Nanobody side chains at the surface of a response regulator

The target was a response regulator from Desulfobulbaceae, possibly a single domain of the full protein. Its binding site comprised a strand, parts of two helices and the neighboring loops.

Target sequence: MLKILVVDDDAANCLLLRAHLENYGKSEIADNGEEALEAVKHSLDIGEPYDLICLDIMMPMMDGNETLRNIRDMEEDAKNSGISQSPSKIIMTTALGDIKTVFESYDNLCDAYLQKPIKKAALLKALVELKLIHNANKPQTK

Starting nanobody sequence: QVQLVETGGGLVQPGGSLRLSCTASGFTLYNYNTTWYRQAPGKQRELVAVIFAFDLGTNYTDSVRGRFTISRDNTKNMVYLQMNSLKPEDTAVYYCNVPRLGSWGQGTQVTVSS

Predicted structure:
């Protein structure tokens, strides 16, 4: 069971992602970057880091790129303080037409990108490719 | 050794088509985002298209949306840029790039001229 954080200022996107992920883990929701940072800090403080963070790029105030950088900084600080754990897998979500902002997300800091609207099949494929769930797909003969 | 090689550039009339290829060696393109950039003389390099790792999606700059298609052939470890309805404004050197690896090709010239 994965510990999951969904970060998006649009409640419909949060509910969609929670529904897609309901069989794989418990999804907590943050509706802005500051709430996301508070949630990540708390998870690290109690020794229960998130396995997966789905992070929207286009958010008001603190966008996804800034949020991503701050999360990675927090994870590094926790590691240096003696909390030995793997970084969270971070999937950035982006709208069609936001190409310039896609690579402002510091591509070397996140693990994957998904384009909105997030289709369940694409999300689950990303989870398999990131080794968060094993390939339990059933062969479909033709 | 990580290496990217672009091919497929050339001279074409307005309204024509070209298909650019980017061949990778030393790593598997499927696992990375791959981009096409272009740079016209005296201009800054501009992002044209991206295909996301794991075939999770694509995106395009507005000036090429609907005319260009980025794709990947995972068996050949190649990324393509299919360019249709070419305009003189598309004249540039086109580069493929894998941003996470800091890897760039040498570029291929595309010239759209009557």
């Amino acid at each position: 069971m994965l510990k999951i954080l969904v970060v998006d200022d649009d409640a419909a996107n949060c509910l969609l992602l929670r529904a897609h992920l309901e069989n794989y883990g418990k999804s907590e929701i943050a509706d802005n970057g500051e709430e996301a940072l508070e949630a990540v800090k708390h998870s690290l403080d109690i020794g229960e880091p998130y396995d997966l963070i789905c992070l929207d790029i286009m958010m008001p105030m603190m966008d996804g790129n800034e949020t991503l950088r701050n999360i990675r900084d927090m994870e590094e600080d926790a590691k240096n303080s003696g909390i030995s754990q793997s970084p969270s897998k971070i999937i950035m979500t982006t709208a069609l037409g936001d190409i310039k902002t896609v690579f402002e997300s510091y591509d070397n800091l996140c693990d994957a990108y998904l384009q909105k609207p997030i289709k369940k099949a694409a999300l689950l494929k990303a989870l398999v490719e990131l080794k968060l769930i094993h390939n339990a797909n059933k062969p479909q003969t033709k | 050794q990580v290496q990217l090689v672009e091919t497929g550039g050339g001279l074409v009339q307005p309204g024509g088509s070209l298909r650019l290829s980017c061949t990778a060696s030393g790593f598997t393109l499927y696992n990375y985002n791959t981009t096409w950039y272009r740079q016209a003389p005296g201009k800054q390099r501009e992002l044209v298209a991206v295909i996301f790792a794991f075939d999770l999606g694509t995106n395009y700059t507005d000036s090429v949306r609907g005319r260009f298609t980025i794709s990947r052939d995972n068996t050949k470890n190649m990324v393509y840029l299919q360019m249709n309805s070419l305009k003189p404004e598309d004249t540039a050197v086109y580069y493929c790039n894998v941003p996470r690896l800091g890897s760039w090709g040498q570029g291929t010239q595309v010239t759209v001229s009557s």

Residues are numbered sequentially along each chain, without an antibody numbering scheme. All structures and effects on binding were computed, and none was tested by experiment.

In the starting model, the binder's Thr35, Leu47, Val50 and Asn59 lay against the target helix bearing Ile99 and Phe103. The binder's Tyr30, Phe54 and Leu56 met the other helix, around Lys125 and Glu129, while its Phe52 rested on Tyr113 of the target's strand. Each round made replacements in the baseline, the best binder so far, and was compared with it.

In round 1, Asn33→Gln, Thr35→Ser and Asn59→His made predicted binding weaker. The longer Gln33 kept the target's Tyr113 but lost Phe103 and a hydrogen bond to Asp107. Ser35, lacking threonine's methyl group, also left Phe103. His59 gained the target's Leu96, and the binder's Arg100 traded a backbone hydrogen bond to Asp107 for a salt bridge to Asp111. These gains apparently did not offset the reduced cover of Phe103, and the baseline was kept.

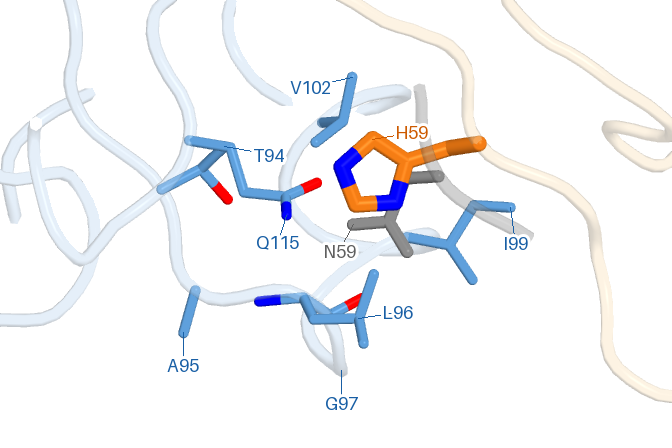
Asn59→His near the target's Leu96 and Ile99, with the old side chain gray, the new one orange and target residues blue. Here and below, any dashes link polar atoms that lie close in one sampled model; only those that persist from model to model count as bonds in the text.

With Tyr30→Asn, Val50→Phe and Leu56→Gly in round 2, the modeled complex seemed far more loosely bound. No reliable arrangement emerged, so the explanation rests on the old contacts. Tyr30 had leaned on and hydrogen-bonded to the target's Glu129, and Leu56 had nestled among Leu114, Ala122, Lys125 and Ala126. Glycine offers no side chain to fill that space, while phenylalanine may have crowded the target's Ile99 and Phe103. All three were discarded.

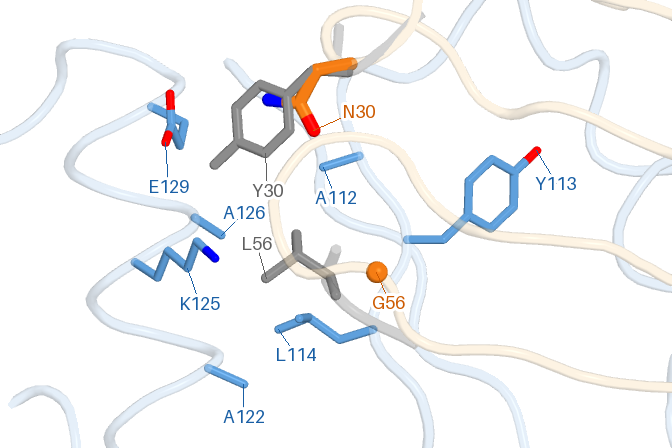
Leu56→Gly and Tyr30→Asn near the target's Leu114, Ala126 and Glu129, with the variant laid onto the baseline pose.

In round 3, Tyr30→Gln and Phe52→Ser were predicted to make the nanobody bind much worse. Its position on the target became uncertain. Both exchanged an aromatic ring for a smaller polar group, probably sacrificing packing against the target's Glu129 and Tyr113. The starting design remained the baseline.

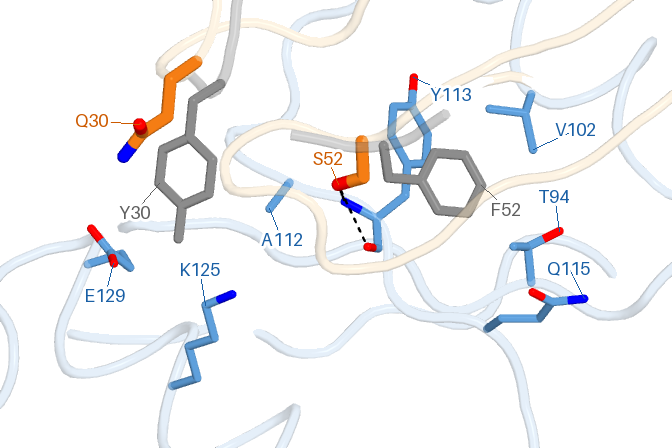
Phe52→Ser and Tyr30→Gln near the target's Tyr113 and Glu129.

Round 4 introduced Asn31→Asp and Asn33→Asp, which made predicted binding stronger. Position 31 had no lasting target contact before or after. Asp33 gave up the target's Phe103, Tyr113 and Asp107 and hydrogen-bonded to Tyr106, whose hydroxyl is a natural donor for a carboxylate. The binder's Pro99 also settled against Tyr106, and the Thr58 backbone bonded to the target's Gln115, although Arg100 lost its bond to Asp107. The new contacts plausibly outweighed the old, and both replacements entered the baseline.

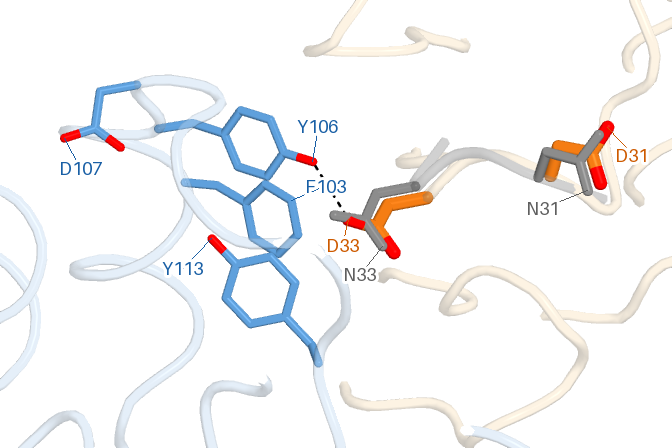
Asn33→Asp and Asn31→Asp, with the target's Phe103, Tyr106, Asp107 and Tyr113.

With Thr35→Met and Phe54→Asn in round 5, the modeled complex seemed more loosely bound. The nanobody adopted a different pose, with Met35 against the target's Tyr106 instead of Phe103. Phe54 had packed against the target's Glu129 and made a backbone hydrogen bond to Lys125, whereas Asn54 held neither. Either the longer methionine or the missing ring could have unsettled the binder, and neither was kept.

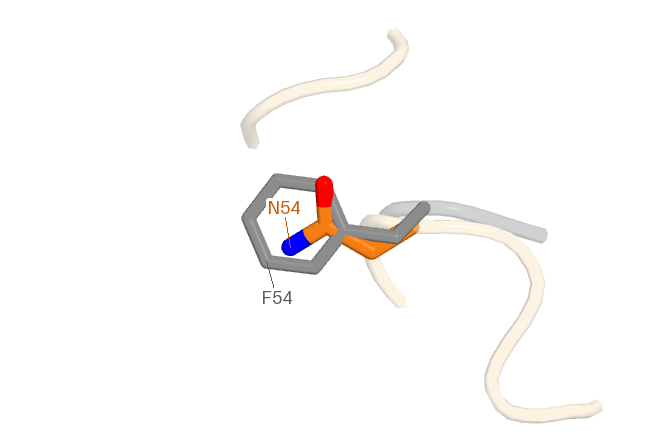
Phe54→Asn, with the old binder laid onto the new pose and no target residue close enough to draw.

In round 6, Asp33→Glu and Phe52→Trp were predicted to make the nanobody bind much better. Glu33 exchanged the hydrogen bond to the target's Tyr106 for packing on Phe103 and Tyr113. Phe52 had touched the target's Thr94 and Tyr113; Trp52 spanned Val102, Phe103 and Tyr113 and hydrogen-bonded to Gln115. Tryptophan's broader ring and its NH donor seem well suited to a nonpolar patch with a polar rim, though the two replacements were not separated. The binder's Asn59 and Arg100 also gained hydrogen bonds, to the target's Leu96 and Asn108 respectively. This design became the baseline.

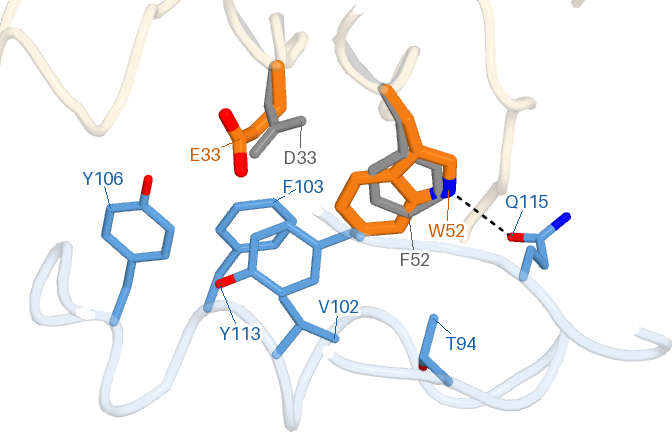
Phe52→Trp and Asp33→Glu among the target's Val102, Phe103, Tyr113 and Gln115.

In round 7, Tyr30→Asp and Thr58→Val made predicted binding far weaker. The model gave no dependable pose. Aspartate put a negative charge where tyrosine had met the target's Glu129, making repulsion a likely factor. Thr58 had bonded to the target's Gln115 through its backbone, which valine retains, so its contribution was less clear. The baseline stood.

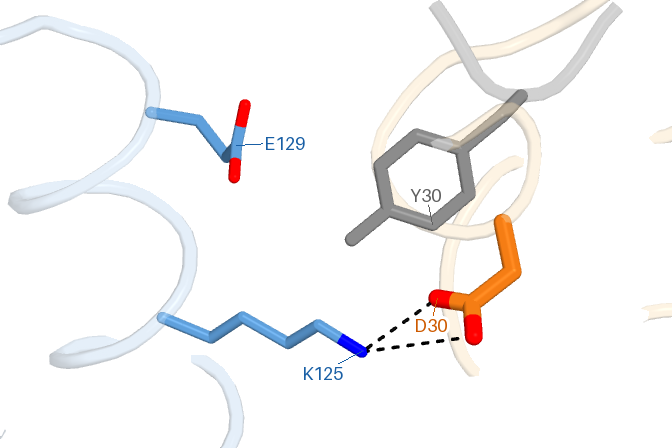
Tyr30→Asp beside the target's Lys125 and Glu129.

With Ala53→Lys and Arg100→Ser in round 8, the modeled complex seemed about as tightly bound as the baseline. Alanine had made no lasting contact, but Lys53 reached the target's Asp111 and hydrogen-bonded to its backbone. Ser100 still lay against the target's Tyr106 and Asn108 but lacked arginine's hydrogen bonds to Asn108 and Cys110. Gain and loss may have cancelled, and the pair was not adopted.

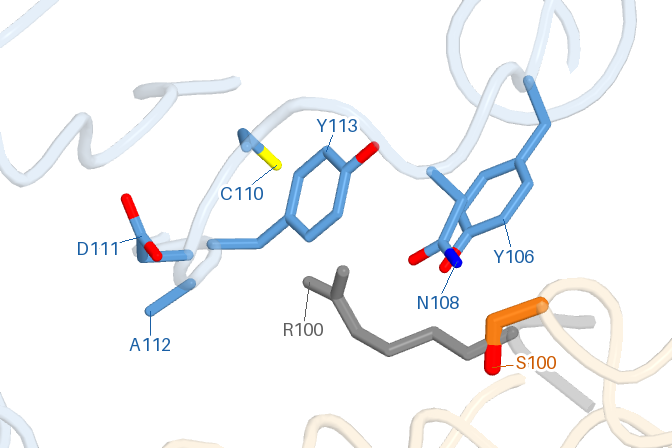
Arg100→Ser near the target's Tyr106, Asn108 and Cys110.

In round 9, Tyr30→Arg, Val50→Leu and Asn59→Ala were predicted to make the nanobody bind much worse. Arg30 formed a salt bridge with the target's Glu129, but Leu50 only grazed Ile99 and Phe103, and the binder's Leu47 lost Phe103. Ala59 could not reproduce asparagine's hydrogen bonds to the target's Gln115 and the backbone of Ala95 and Leu96. An attractive charge pair apparently could not repay these losses, so the baseline was retained.

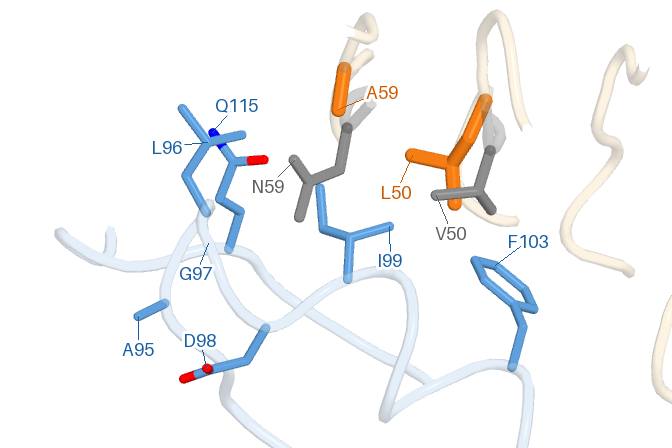
Asn59→Ala and Val50→Leu near the target's Leu96, Ile99, Phe103 and Gln115.

In round 10, Tyr30→Ser, Leu56→Tyr and Asn59→Tyr made predicted binding far weaker. No convincing complex was obtained. Serine was probably too short to reach the target's Glu129, while the tyrosines may have been too bulky for the spaces beside Leu114 and Leu96. None was carried forward.

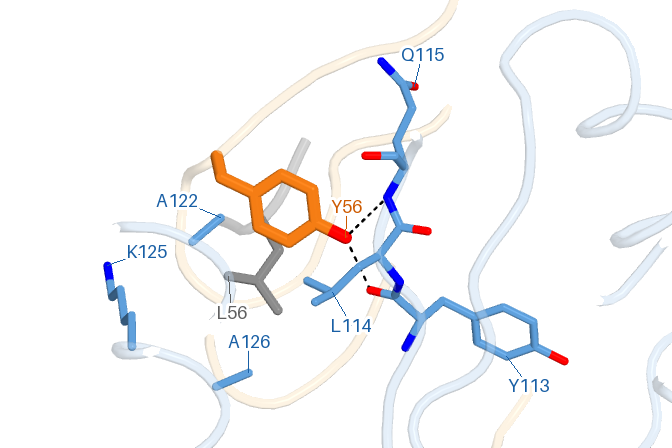
Leu56→Tyr near the target's Leu114, Ala122, Lys125 and Ala126.

With Glu33→Asn and Pro99→Gln in round 11, the modeled complex seemed far more loosely bound. The binder could not be placed reliably. Both original residues had touched the target's Phe103, with Pro99 also meeting Tyr106. Since the starting design had accommodated Asn33, suspicion falls more on losing proline's rigid, nonpolar ring. The baseline was unchanged.

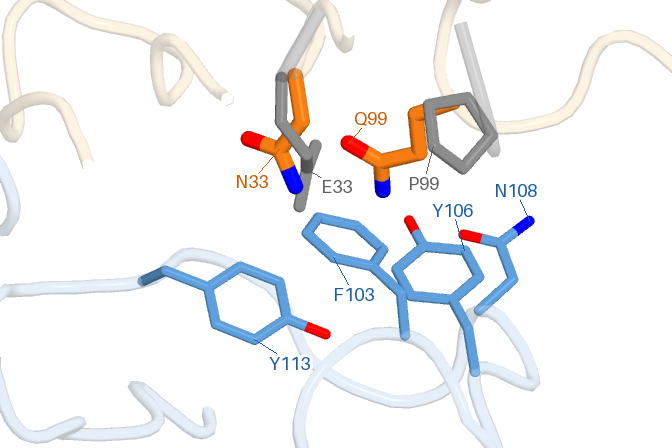
Pro99→Gln and Glu33→Asn near the target's Phe103, Tyr106 and Tyr113, with the variant laid onto the baseline pose.

In round 12, Leu56→Tyr and Asn59→Arg were predicted to make the nanobody bind much worse. The pose was again unresolved, this time with Tyr30 intact. Both side chains had grown, possibly crowding the target's Leu114 and disrupting the short-range hydrogen bonds around Leu96 and Gln115. Both were dropped.

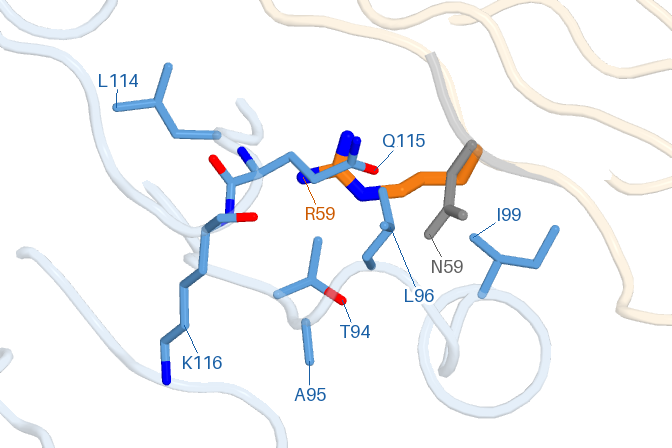
Asn59→Arg near the target's Ala95, Leu96 and Gln115, with the variant laid onto the baseline pose.

Round 13 combined Glu33→Asp, Thr34→Asn and Ala53→Lys, which made predicted binding stronger. Asp33 left the target's Phe103 and Tyr113 to pack against and hydrogen-bond to Tyr106. Lys53 bonded to the backbone of the target's Asp111 and touched Ala112, while position 34 stayed out of contact. The binder's Trp52 gained packing on Ile99 and Gln115, though Arg100 lost Tyr106 and a hydrogen bond to Asn108. Lysine's reach may have paid off here because, unlike in round 8, Arg100 remained, but the other replacements could also have contributed. All three joined the baseline.

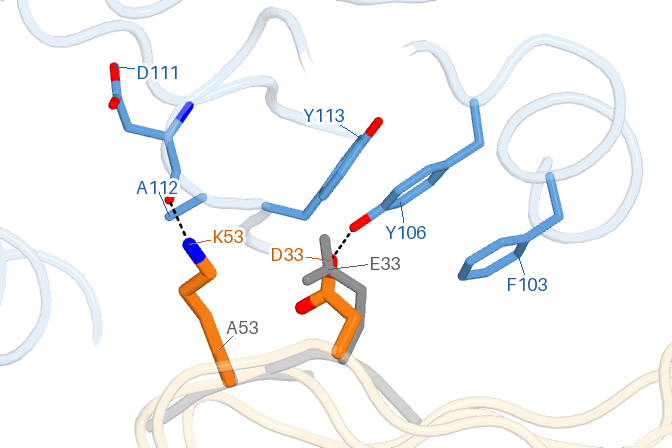
Glu33→Asp and Ala53→Lys near the target's Tyr106, Asp111 and Ala112.

With Leu56→Asn and Pro99→Gly in round 14, the modeled complex seemed far more loosely bound. Neither new residue held on to the target, and the pose shifted. The binder's Lys53 found a salt bridge with the target's Glu129, but Tyr30 lost that partner and Asp33 lost its packing on Tyr106. Removing nonpolar support at separate points probably let the nanobody slide. The baseline was kept.

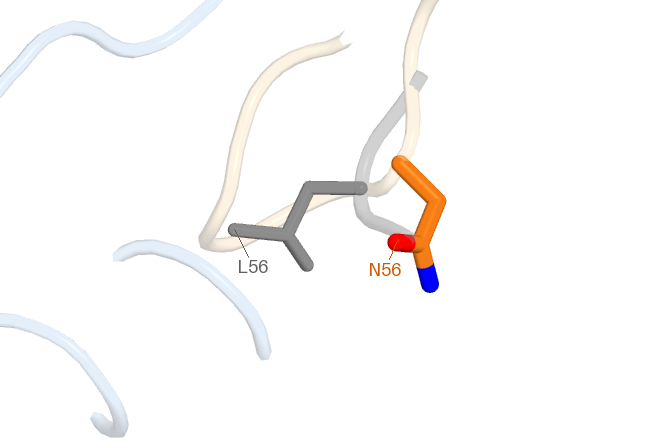
Leu56→Asn, with the old binder laid onto the new pose and no target residue near enough to show.

In round 15, Leu56→Arg and Pro99→Phe were predicted to make the nanobody bind much worse. No trustworthy pose was found. Arginine brought a charge toward the target's nonpolar Leu114 and Ala126, near the like-charged Lys125. Phenylalanine, though nonpolar, may not have fitted where proline met the target's Phe103 and Tyr106. Neither was adopted.

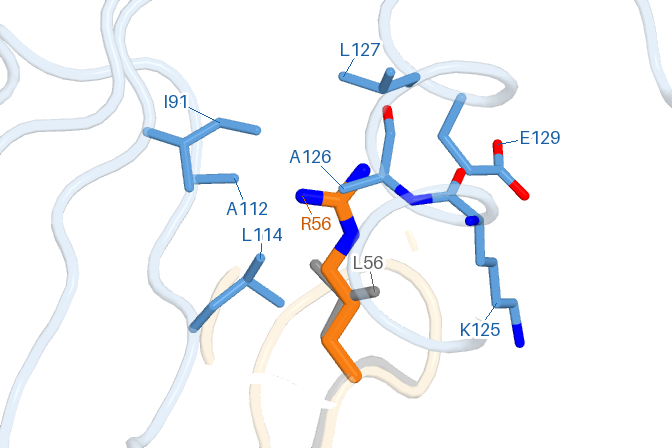
Leu56→Arg near the target's Leu114, Lys125 and Ala126, with the variant laid onto the baseline pose.

In round 16, Thr35→Ile, Leu56→Phe and Arg100→His made predicted binding far weaker. Ile35 preserved contact with the target's Phe103, and Phe56 kept Leu114 and Ala126 but lost Lys125. His100 made only glancing contact with the target's Tyr106 and Asn108. The binder's Asn59 also let go of the target's Gln115, and Trp52 of Ile99, suggesting that a poor local fit had spread across the interface. The baseline stood.

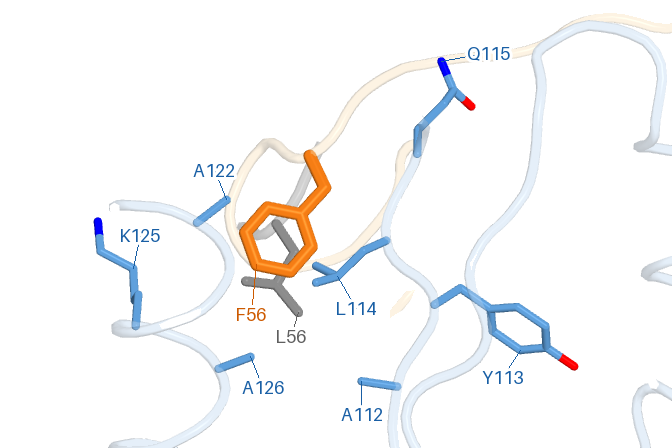
Leu56→Phe among the target's Leu114, Ala122, Lys125 and Ala126.

The best design was therefore that of round 13, carrying Asn31→Asp, Asn33→Asp, Thr34→Asn, Phe52→Trp and Ala53→Lys relative to the start. Its interface was modeled with confidence, and it was predicted to bind far better than the starting nanobody.

Its sequence: QVQLVETGGGLVQPGGSLRLSCTASGFTLYDYDNTWYRQAPGKQRELVAVIWKFDLGTNYTDSVRGRFTISRDNTKNMVYLQMNSLKPEDTAVYYCNVPRLGSWGQGTQVTVSS

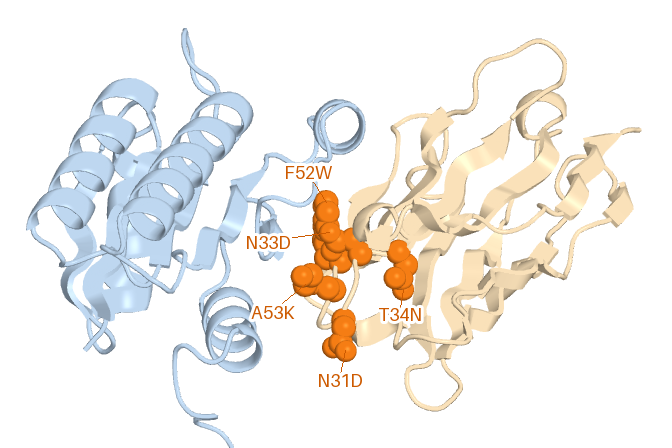
The whole final complex, with the target pale blue, the binder pale orange and side chains that differ from the start as orange spheres.

For this target, the predictions favored a nonpolar center with hydrogen bonds around its edge. The binder's Trp52 covered the target's Ile99, Phe103 and Tyr113 and bonded to Gln115, supported by compact side chains at Thr35, Leu47, Val50 and Pro99. On the other helix, the favored arrangement was a branched aliphatic Leu56 against the target's Leu114 and Ala126, with aromatic Tyr30 and Phe54 against Glu129. At the edge, the models favored an acidic binder residue at 33, a small amide at 59 for the target's Leu96 and Gln115, and long basic side chains at 53 and 100, near the target's Asp111 and Asn108.

The predictions argued against shrinking the binder's aromatic residues, enlarging Val50, or exchanging Leu56 for anything tried, whether smaller, charged or aromatic. Every design that replaced Tyr30, Asn59 or Pro99 also fared worse. Because replacements always came in groups, these preferences remain inferences, but together they favor preserving the close-fitting contacts and adding new ones within reach of the same pose.